Mutating an antibody against a WYL domain-containing protein

The target is a WYL domain-containing protein from Companilactobacillus: MQKIQNDYEKNYHDIKFECTLTKLGVELFYKNNYPNMYLKKVNKVYYLYGGYNQEEFDYMVQYLITLGNNVKINYPQELKDAYLAELKRIIAQY

The starting antibody Fv, with its heavy (H:) and light (L:) chains each numbered sequentially: VH: EVQLVESGGGLIQPGGSLRLSCAASGLSSGFLISSWVRQAPGKGLEWVSVLLLSGLTLYAGSVKGRFTISRDNSKNTLYLQMNSLRAEDTAVYYCAREPLRPRQTVWGQGTTVTVSS VL: DIQMTQSPSSLSASVGDRVTITCRASQSVDNYLNWYQQKPGKAPKLLIYAASNLQSGVPSRFSGSGSGTDFTLTISSLQPEDFATYYCQQGFYLDNMTFGPGTKVDIK

In silico complex, binder last:
């Protein structure tokens, strides 16, 4: 009980995110999902919801990069900015 | 634990307006998805509106153009602005909000809206 | 548009009976299926989430099973306080968060 309660309290501090996925993005998500994520569907568009704490931020950005052009980050702005910055760094290698 | 309390219901004539509020208390983790659901007397539950984390809003066809869902995160409150009310809008209105964890919808106690002449 | 159906629409049972209620979705909702209990004049109470997970504080006589399109709520030994209407609700399609029509359980 205390461990379960402590896990809930930790999760209340998680940063929430929302992305849209292409159909291929959904397939990629099912093949290699990250904990605490789940899909919803709105008007035939797939939405990926989840949470991350600040220690997971860099891992979250790298995970989203693995989805390539099959993900669009809607929220939060900080995550979107970091994702775009990583794409610029990747491009700059060439 | 998160608790939701609705308010703003009442008796109103057709064509009138009401604003429902849904105040959240308890842990302030916020919500991923927020909804209004209604139940007419003796009827089942009917979805009314949903507000996504990014701010996207969606409405049932029967209320589109007349109702507006919104939120004020600083007050931890969800709203439903109801305009051009009709007799068929008579119902108990519940807010239903989904926190990140646990992934379980939290319901308020309901607030009653009666639209009659 | 997703359609949700429930069977039966109503039933009468004695205390101690095993009660089974089914829910069918016209399209797959994965495991995003919740079961609610509602008593007259009260808000719906969540019993089962994600098809089979028992909500905290709900008696263990309630259980849920199924995935995709076919789901079942079971009350293993009906109690007097279980006199209520039970709804299934899919949470996958958010622009059509559809409830089943409900199953009324009356005690004989």
């Amino acid at each position: 009980m205390q461990k379960i309660q402590n896990d809930y309290e930790k999760n209340y501090h998680d940063i929430k995110f929302e992305c849209t996925l292409t159909k291929l993005g959904v397939e990629l998500f099912y093949k290699n999902n990250y904990p605490n994520m789940y899909l919803k569907k709105v008007n035939k568009v797939y939405y990926l919801y989840g949470g991350y704490n600040q220690e997971e931020f860099d891992y979250m950005v790298q995970y989203l990069i693995t989805l390539g052009n099959n993900v669009k980050i809607n929220y939060p702005q900080e995550l979107k900015d970091a994702y775009l910055a990583e794409l610029k760094r990747i491009i700059a290698q060439y | 634990e998160v608790q939701l309390v609705e308010s703003g219901g009442g008796l109103i004539q057709p064509g009138g307006s009401l604003r429902l509020s849904c105040a959240a208390s308890g842990l302030s983790s916020g919500f991923l998805i927020s909804s209004w659901v209604r139940q007419a007397p003796g009827k089942g539950l009917e979805w009314v509106s949903v507000l996504l984390l990014s701010g996207l809003t969606l409405y049932a066809g029967s209320v589109k153009g007349r109702f507006t869902i919104s939120r004020d995160n600083s007050k931890n409150t969800l709203y439903l602005q109801m305009n051009s009310l009709r007799a068929e809008d008579t119902a108990v209105y519940y807010c239903a909000r989904e926190p990140l964890r646990p992934r379980q919808t939290v319901w308020g106690q309901g607030t009653t809206v009666t639209v009659s002449s | 548009d997703i359609q949700m159906t429930q069977s039966p629409s109503s039933l009468s049972a004695s205390v101690g009976d095993r009660v089974t209620i089914t829910c069918r979705a016209s399209q797959s909702v994965d495991n995003y299926l919740n079961w609610y209990q509602q008593k007259p004049g009260k808000a719906p109470k969540l019993l089962i989430y994600a098809a089979s997970n028992l909500q905290s504080g709900v008696p263990s006589r309630f259980s849920g099973s199924g995935s995709g399109t076919d789901f079942t709520l079971t009350i293993s030994s009906l109690q007097p306080e279980d006199f209520a209407t039970y709804y299934c609700q899919q949470g996958f399609y958010l622009d059509n968060m559809t409830f089943g029509p409900g199953t009324k359980v009356d005690i004989k």

Every structure and every effect on binding here is a computer prediction, not a measurement.

1. The first variant puts tyrosine in place of H:Glu98 and ranks far lower than the starting design, which remains the baseline. The glutamate, in CDR-H3, forms a salt bridge with the target's Lys40, whereas the tyrosine variant has no reliable modelled pose. A bulky, neutral ring cannot supply that charge pairing, which probably helps anchor the antibody.

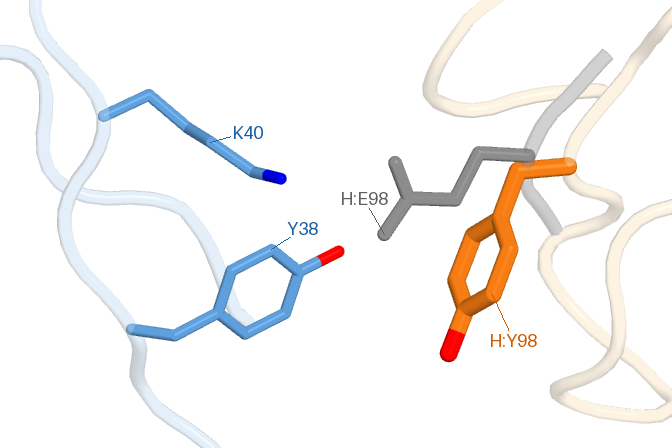
Tyrosine in place of H:Glu98, overlaid on the earlier pose, with the old side chain in gray, the new one in orange and target residues Tyr38 and Lys40 in blue. Throughout, dashed lines are the polar contacts of just the one model drawn; the discussion ignores those that don't recur across predictions.

2. Glutamate in place of L:Leu94, in CDR-L3, is predicted to be damaging. The leucine rests against the target's Lys40 and Val42 and makes a backbone-to-backbone hydrogen bond with Lys41. With glutamate, the antibody cannot be placed with confidence. A charged group is likely a poor substitute for a hydrophobic one beside the valine.

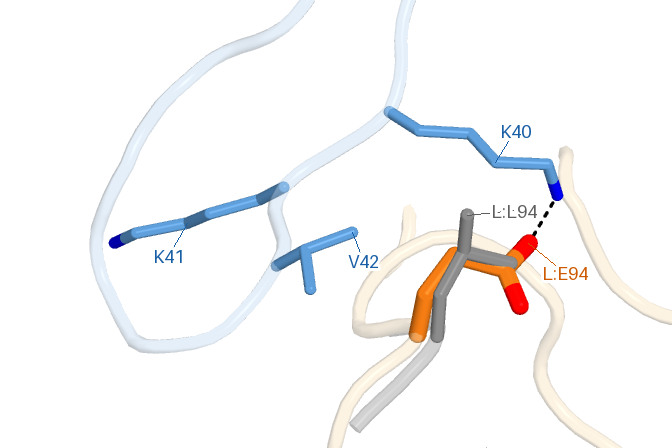
Glutamate in place of L:Leu94, with target residues Lys40, Lys41 and Val42.

3. With tyrosine in place of H:Arg103, the design ranks higher and becomes the baseline. This CDR-H3 arginine lies against the target's Tyr38, but the tyrosine makes no consistent contact in this model, and H:Leu32 also loses touch with Tyr38. The contacts do not explain the gain.

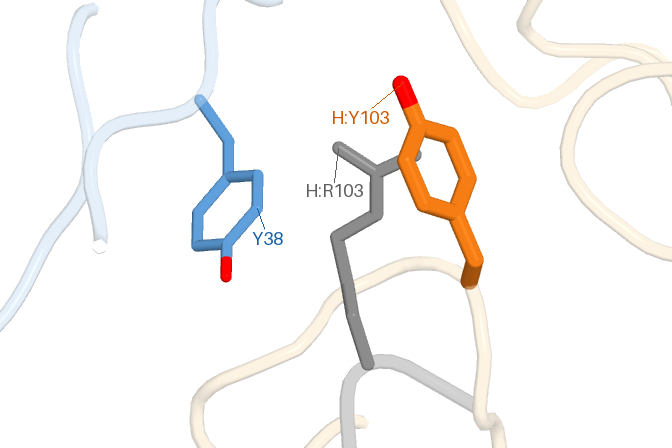
Tyrosine in place of H:Arg103, with the target's Tyr38.

4. Arginine in place of H:Leu100, also in CDR-H3, is predicted to be severely damaging. The leucine nestles among the target's Asp14, Tyr38, Gly50 and Gly51, while the arginine variant finds no dependable pose. Although Asp14 offers an opposite charge, the spot may be too confined for a long side chain that needs water or polar partners around its tip.

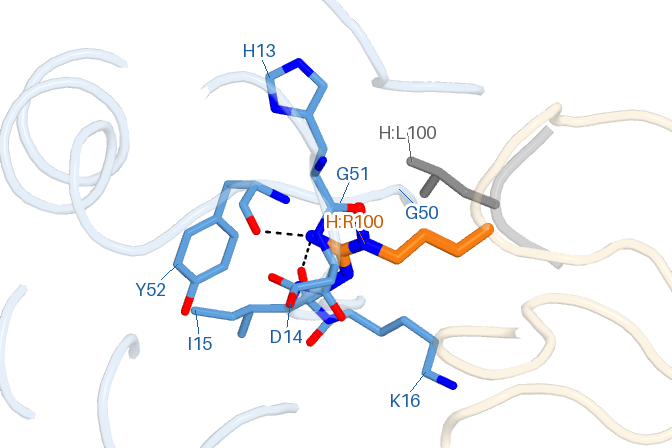
Arginine in place of H:Leu100, with target residues including Asp14, Lys16, Gly50 and Gly51.

5. Next door, tyrosine in place of H:Arg101 is predicted to be tolerated, ranking about level with the baseline, and is not carried forward. The arginine has a salt bridge to the target's Asp14 in the starting design, but no lasting contact in the current baseline. Tyrosine has none either, though H:Ile33 gains contact with the target's Lys40. Exchanging one idle side chain for another seems to matter little.

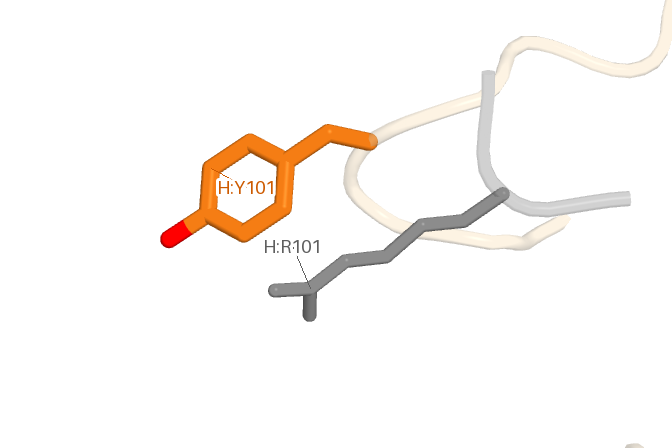
Tyrosine in place of H:Arg101, with the earlier antibody overlaid on the new pose and no target residue near enough to draw.

6. Aspartate in place of H:Arg101 is predicted to be advantageous, and it joins H:Tyr103 in the baseline. Where the arginine has no stable partner, the aspartate forms a salt bridge with the target's Lys16. Since neutral tyrosine makes little difference here, the benefit probably comes from adding a negative charge more than from removing a positive one.

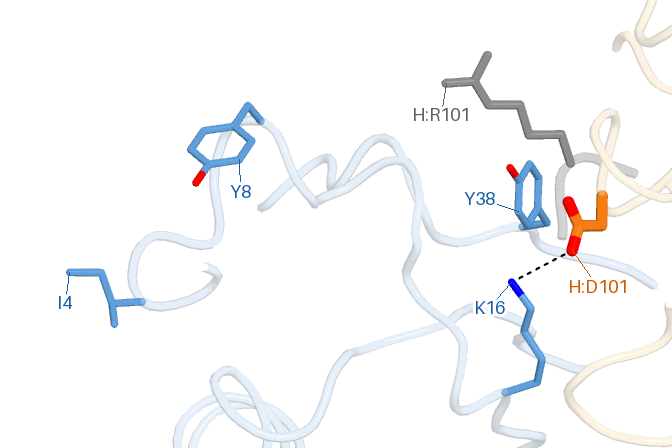
Aspartate in place of H:Arg101, with target residues Ile4, Tyr8, Lys16 and Tyr38.

7. In CDR-H2, valine in place of H:Leu52 ranks lower. The leucine only grazes the target's Glu18, Val42, Tyr47 and Tyr49. Valine settles against Tyr49, but H:Ile33 loses its own contact with that ring, while H:Tyr103 picks up the target's Tyr38. The longer leucine may fill the space between the proteins better, even though each of its contacts is light.

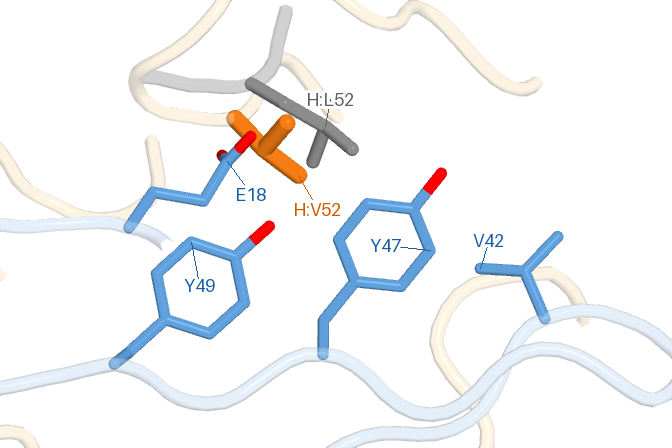
Valine in place of H:Leu52, with target residues Glu18, Val42, Tyr47 and Tyr49.

8. The variant with phenylalanine in place of L:Asp95 ranks far lower. This CDR-L3 aspartate touches the target's Val42 and hydrogen-bonds to the backbone of Asn43; phenylalanine merely leans on Asn43. L:Tyr32, L:Phe92 and L:Leu94 all give up some packing, while H:Ser29 and H:Leu100 gain contacts. Replacing a small hydrogen-bond acceptor with a large ring appears to disturb how the light chain sits.

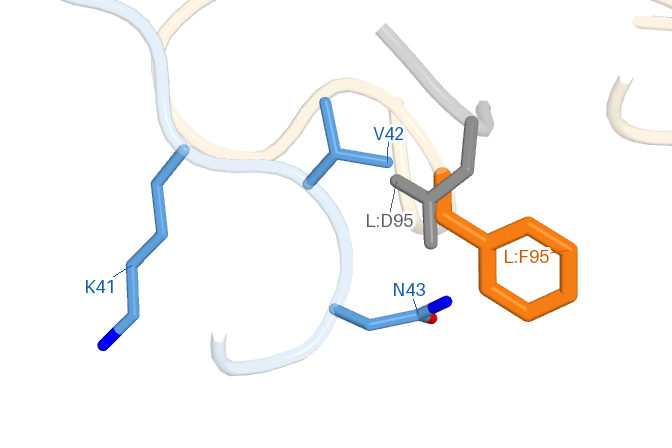
Phenylalanine in place of L:Asp95, with target residues Lys41, Val42 and Asn43.

9. Tyrosine in place of H:Phe31, in CDR-H1, is predicted to be damaging. Neither ring is in regular contact with the target, yet H:Ile33 loses the target's Tyr49 and L:Tyr32 loses its Tyr38. The added hydroxyl may act indirectly through the shape of the loop, but the contacts give no direct explanation.

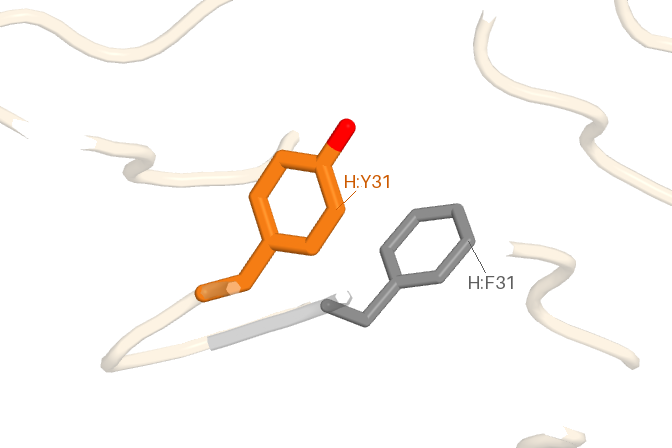
Tyrosine in place of H:Phe31, with the earlier antibody overlaid on the new pose and no target residue within drawing range.

10. Serine in place of H:Leu53 is predicted to be highly damaging. From CDR-H2, the leucine presses against the target's Lys16, Phe17, Glu18 and Tyr75, and its backbone hydrogen-bonds to Glu18. With serine, the pose of the complex is uncertain. Serine could in principle make the same backbone bond, so the missing hydrophobic bulk is the likelier cause.

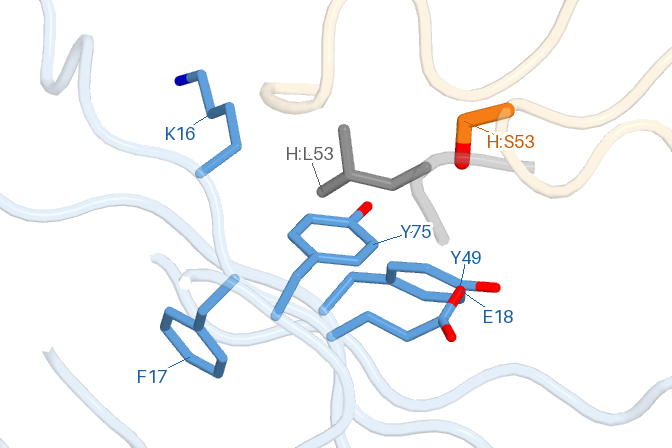
Serine in place of H:Leu53, with target residues Lys16, Phe17, Glu18, Tyr49 and Tyr75.

11. Further along CDR-H2, methionine in place of H:Leu56 ranks lower. Leucine brushes the target's Tyr47, and methionine makes similarly faint contact with Tyr47 and Val42. Elsewhere, H:Ser29 and H:Leu100 gain contacts with the target's Lys16. Nothing in these changes clearly accounts for the drop.

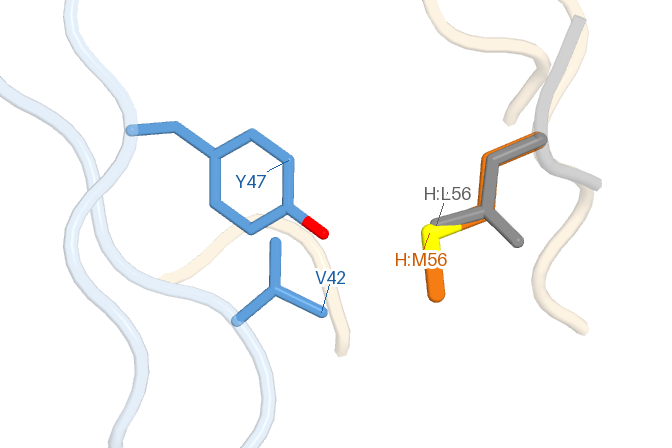
Methionine in place of H:Leu56, with target residues Val42 and Tyr47.

12. Putting valine in place of H:Leu100 is predicted to be damaging. In the current baseline the leucine lies against the target's Lys40, whereas valine meets His13 and Lys16. The target's Tyr38 also trades contact with L:Tyr32 for contact with H:Tyr103. Together with the arginine variant, this suggests that the position suits an uncharged side chain of leucine's size and shape.

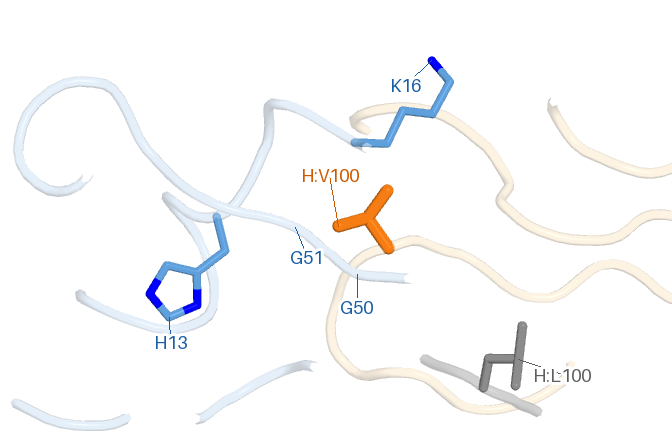
Valine in place of H:Leu100, with the earlier antibody overlaid on the new pose beside target residues His13, Lys16, Gly50 and Gly51.

13. With phenylalanine in place of L:Tyr32, in CDR-L1, the design ranks lower. The tyrosine covers the target's Tyr38, Leu39 and Lys40 and hydrogen-bonds to the backbone of Leu39. Phenylalanine stays against Leu39 and Lys40 but loses Tyr38 and the hydrogen bond, and some heavy-chain contacts shift. The mutation removes only a hydroxyl, so its bond to the target's backbone probably matters.

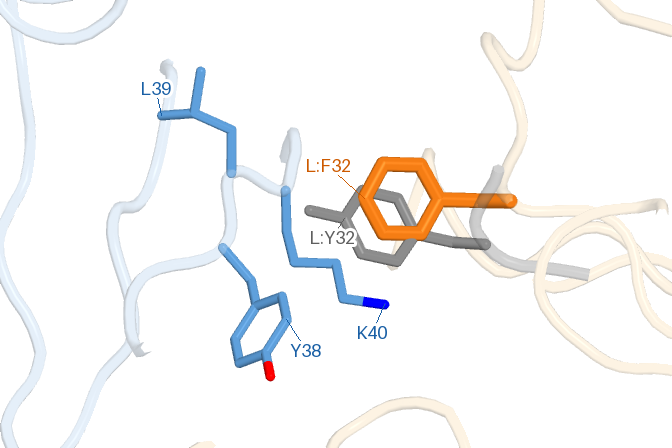
Phenylalanine in place of L:Tyr32, with target residues Tyr38, Leu39 and Lys40.

14. Isoleucine in place of L:Tyr93, in CDR-L3, is predicted to be damaging. The tyrosine lies against the target's Lys41, which isoleucine hardly reaches, and both H:Ile33 and L:Leu94 come away from the target's Tyr49. A broad ring plausibly supports the long lysine side chain better than a short, branched group does.

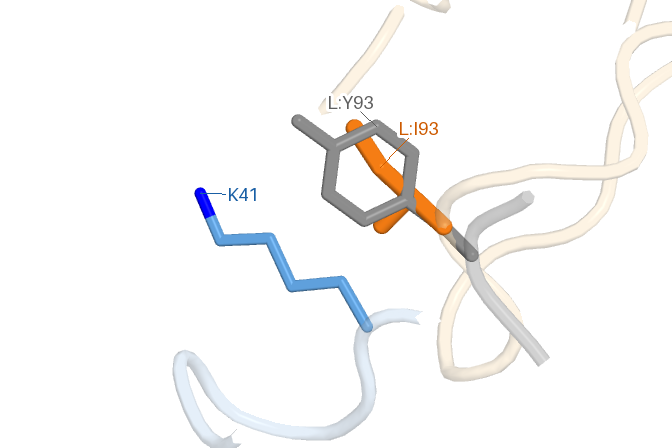
Isoleucine in place of L:Tyr93, with the target's Lys41.

15. Proline in place of H:Asp101 ranks lower than the baseline. The salt bridge to the target's Lys16 disappears, and proline only skims Tyr38. H:Pro102 and H:Tyr103 now meet that ring as L:Tyr32 leaves it, among other shifts. The result again points to the value of a negative charge here, although proline's rigid backbone may also contribute.

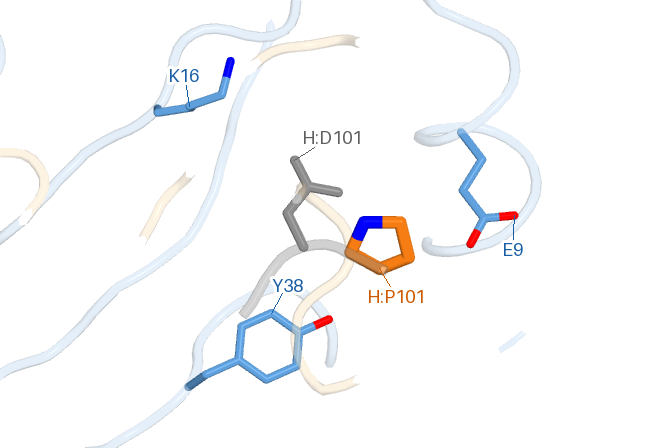
Proline in place of H:Asp101, with target residues Glu9, Lys16 and Tyr38.

16. In CDR-L3, leucine in place of L:Phe92 is predicted to be strongly damaging. The phenylalanine spans the target's Leu39, Lys40 and Lys41. Leucine keeps the backbone hydrogen bond with Lys41, but its packing shrinks to Lys40. Contacts also change further away, including loss of the bond from the H:Leu53 backbone to the target's Glu18. Hydrophobicity alone seems insufficient, and the ring's breadth may help seat the whole antibody.

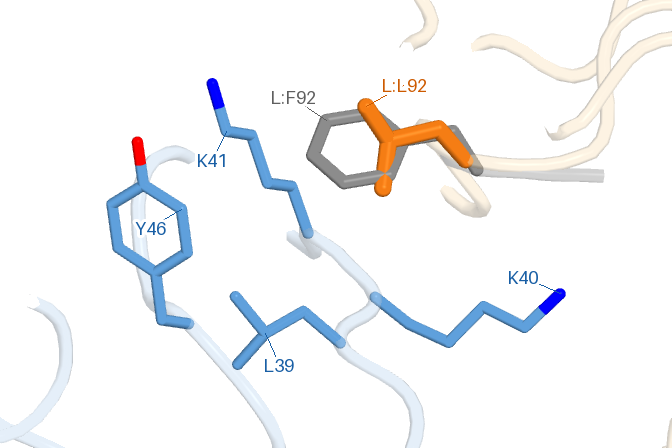
Leucine in place of L:Phe92, with target residues Leu39, Lys40, Lys41 and Tyr46.

17. Isoleucine in place of H:Pro99 ranks higher, and the mutation enters the baseline. Neither residue holds a contact with the target. However, neighboring H:Leu100 gains packing against the target's Lys16 and Gly50, and H:Ser29 gains a hydrogen bond to Lys16, while L:Tyr32 and L:Leu94 lose the target's Tyr38 and Tyr49, respectively. Removing proline's constraint may let CDR-H3 adopt a better-fitting shape.

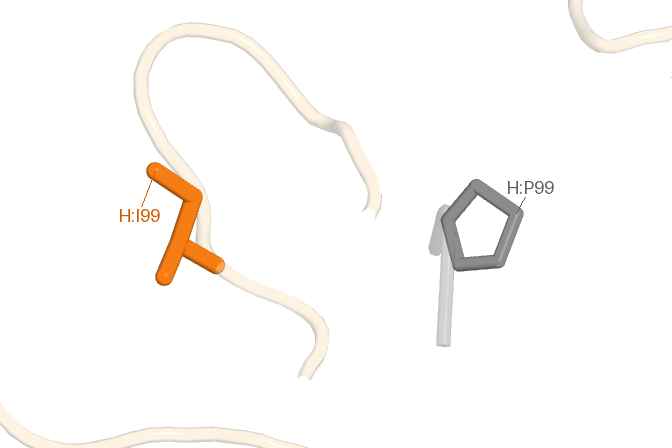
Isoleucine in place of H:Pro99, with the earlier antibody overlaid on the new pose and no target residue close enough to show.

18. Glutamine in place of H:Tyr103 is predicted to be damaging, so the tyrosine stays. In this baseline it rests on the target's Tyr38 and hydrogen-bonds to Lys40, while glutamine finds no regular partner. H:Ser29 and H:Leu32 lose contacts too, although H:Leu100 and L:Leu94 gain the target's Tyr49. Tyrosine outranks both arginine and glutamine here, which suggests that a ring with a polar tip suits the position.

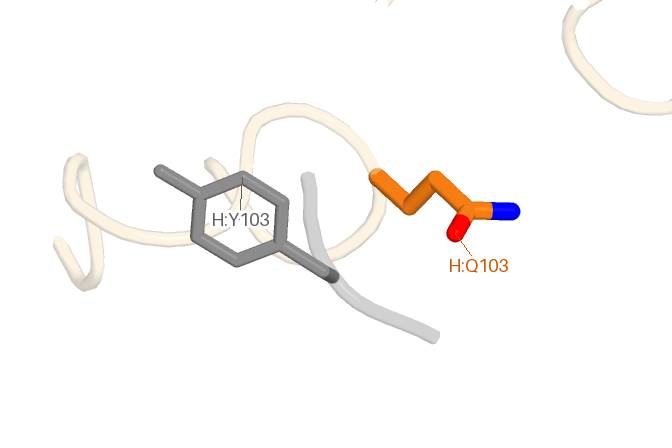
Glutamine in place of H:Tyr103, with the earlier antibody overlaid on the new pose and no target residue near enough to draw.

The best design overall carries isoleucine in place of H:Pro99, aspartate in place of H:Arg101 and tyrosine in place of H:Arg103. It ranks far higher than the starting design, and its interface is predicted with confidence.

Its sequence: VH: EVQLVESGGGLIQPGGSLRLSCAASGLSSGFLISSWVRQAPGKGLEWVSVLLLSGLTLYAGSVKGRFTISRDNSKNTLYLQMNSLRAEDTAVYYCAREILDPYQTVWGQGTTVTVSS VL: DIQMTQSPSSLSASVGDRVTITCRASQSVDNYLNWYQQKPGKAPKLLIYAASNLQSGVPSRFSGSGSGTDFTLTISSLQPEDFATYYCQQGFYLDNMTFGPGTKVDIK

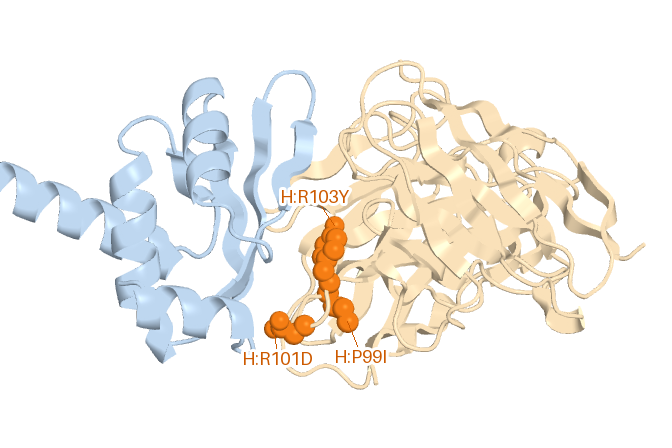
The final complex, with the target in pale blue, the antibody in pale orange and the mutated side chains H:Ile99, H:Asp101 and H:Tyr103 as orange spheres.

The predictions favor a binder that grips the target's strands around Lys40 and Lys16. Lys40 calls for an acidic partner at H:Glu98, supported by hydrogen bonds from H:Tyr103 and the backbone of L:Gly91. The surrounding stretch, from Tyr38 to Lys41, suits aromatic rings at H:Tyr103, L:Tyr32, L:Phe92 and L:Tyr93, with the hydroxyl of L:Tyr32 retained. Further along, the target's Val42 suits hydrophobic L:Leu94, and the backbone of its Asn43 suits a small acceptor such as L:Asp95.

Around the target's Lys16, the models favor leucines at H:Leu53 and H:Leu100, and nearby H:Ser54 hydrogen-bonds to the target's Glu18. An acidic side chain is preferred at H:Asp101, although its partner varies: in the final model it touches the target's Tyr12 and hydrogen-bonds to His13 instead of pairing with Lys16. Positions with little or no direct contact also count, with H:Ile99, H:Phe31 and H:Leu56 each preferred over the alternative examined.

The largest predicted penalties come from replacing H:Glu98 or L:Asp95 with an aromatic residue, shrinking H:Leu53 to serine, exchanging the ring of L:Phe92 for leucine, or putting arginine in place of H:Leu100. The predictions also argue against shortening H:Leu52 or H:Leu100 to valine, or placing an acidic side chain at L:Leu94.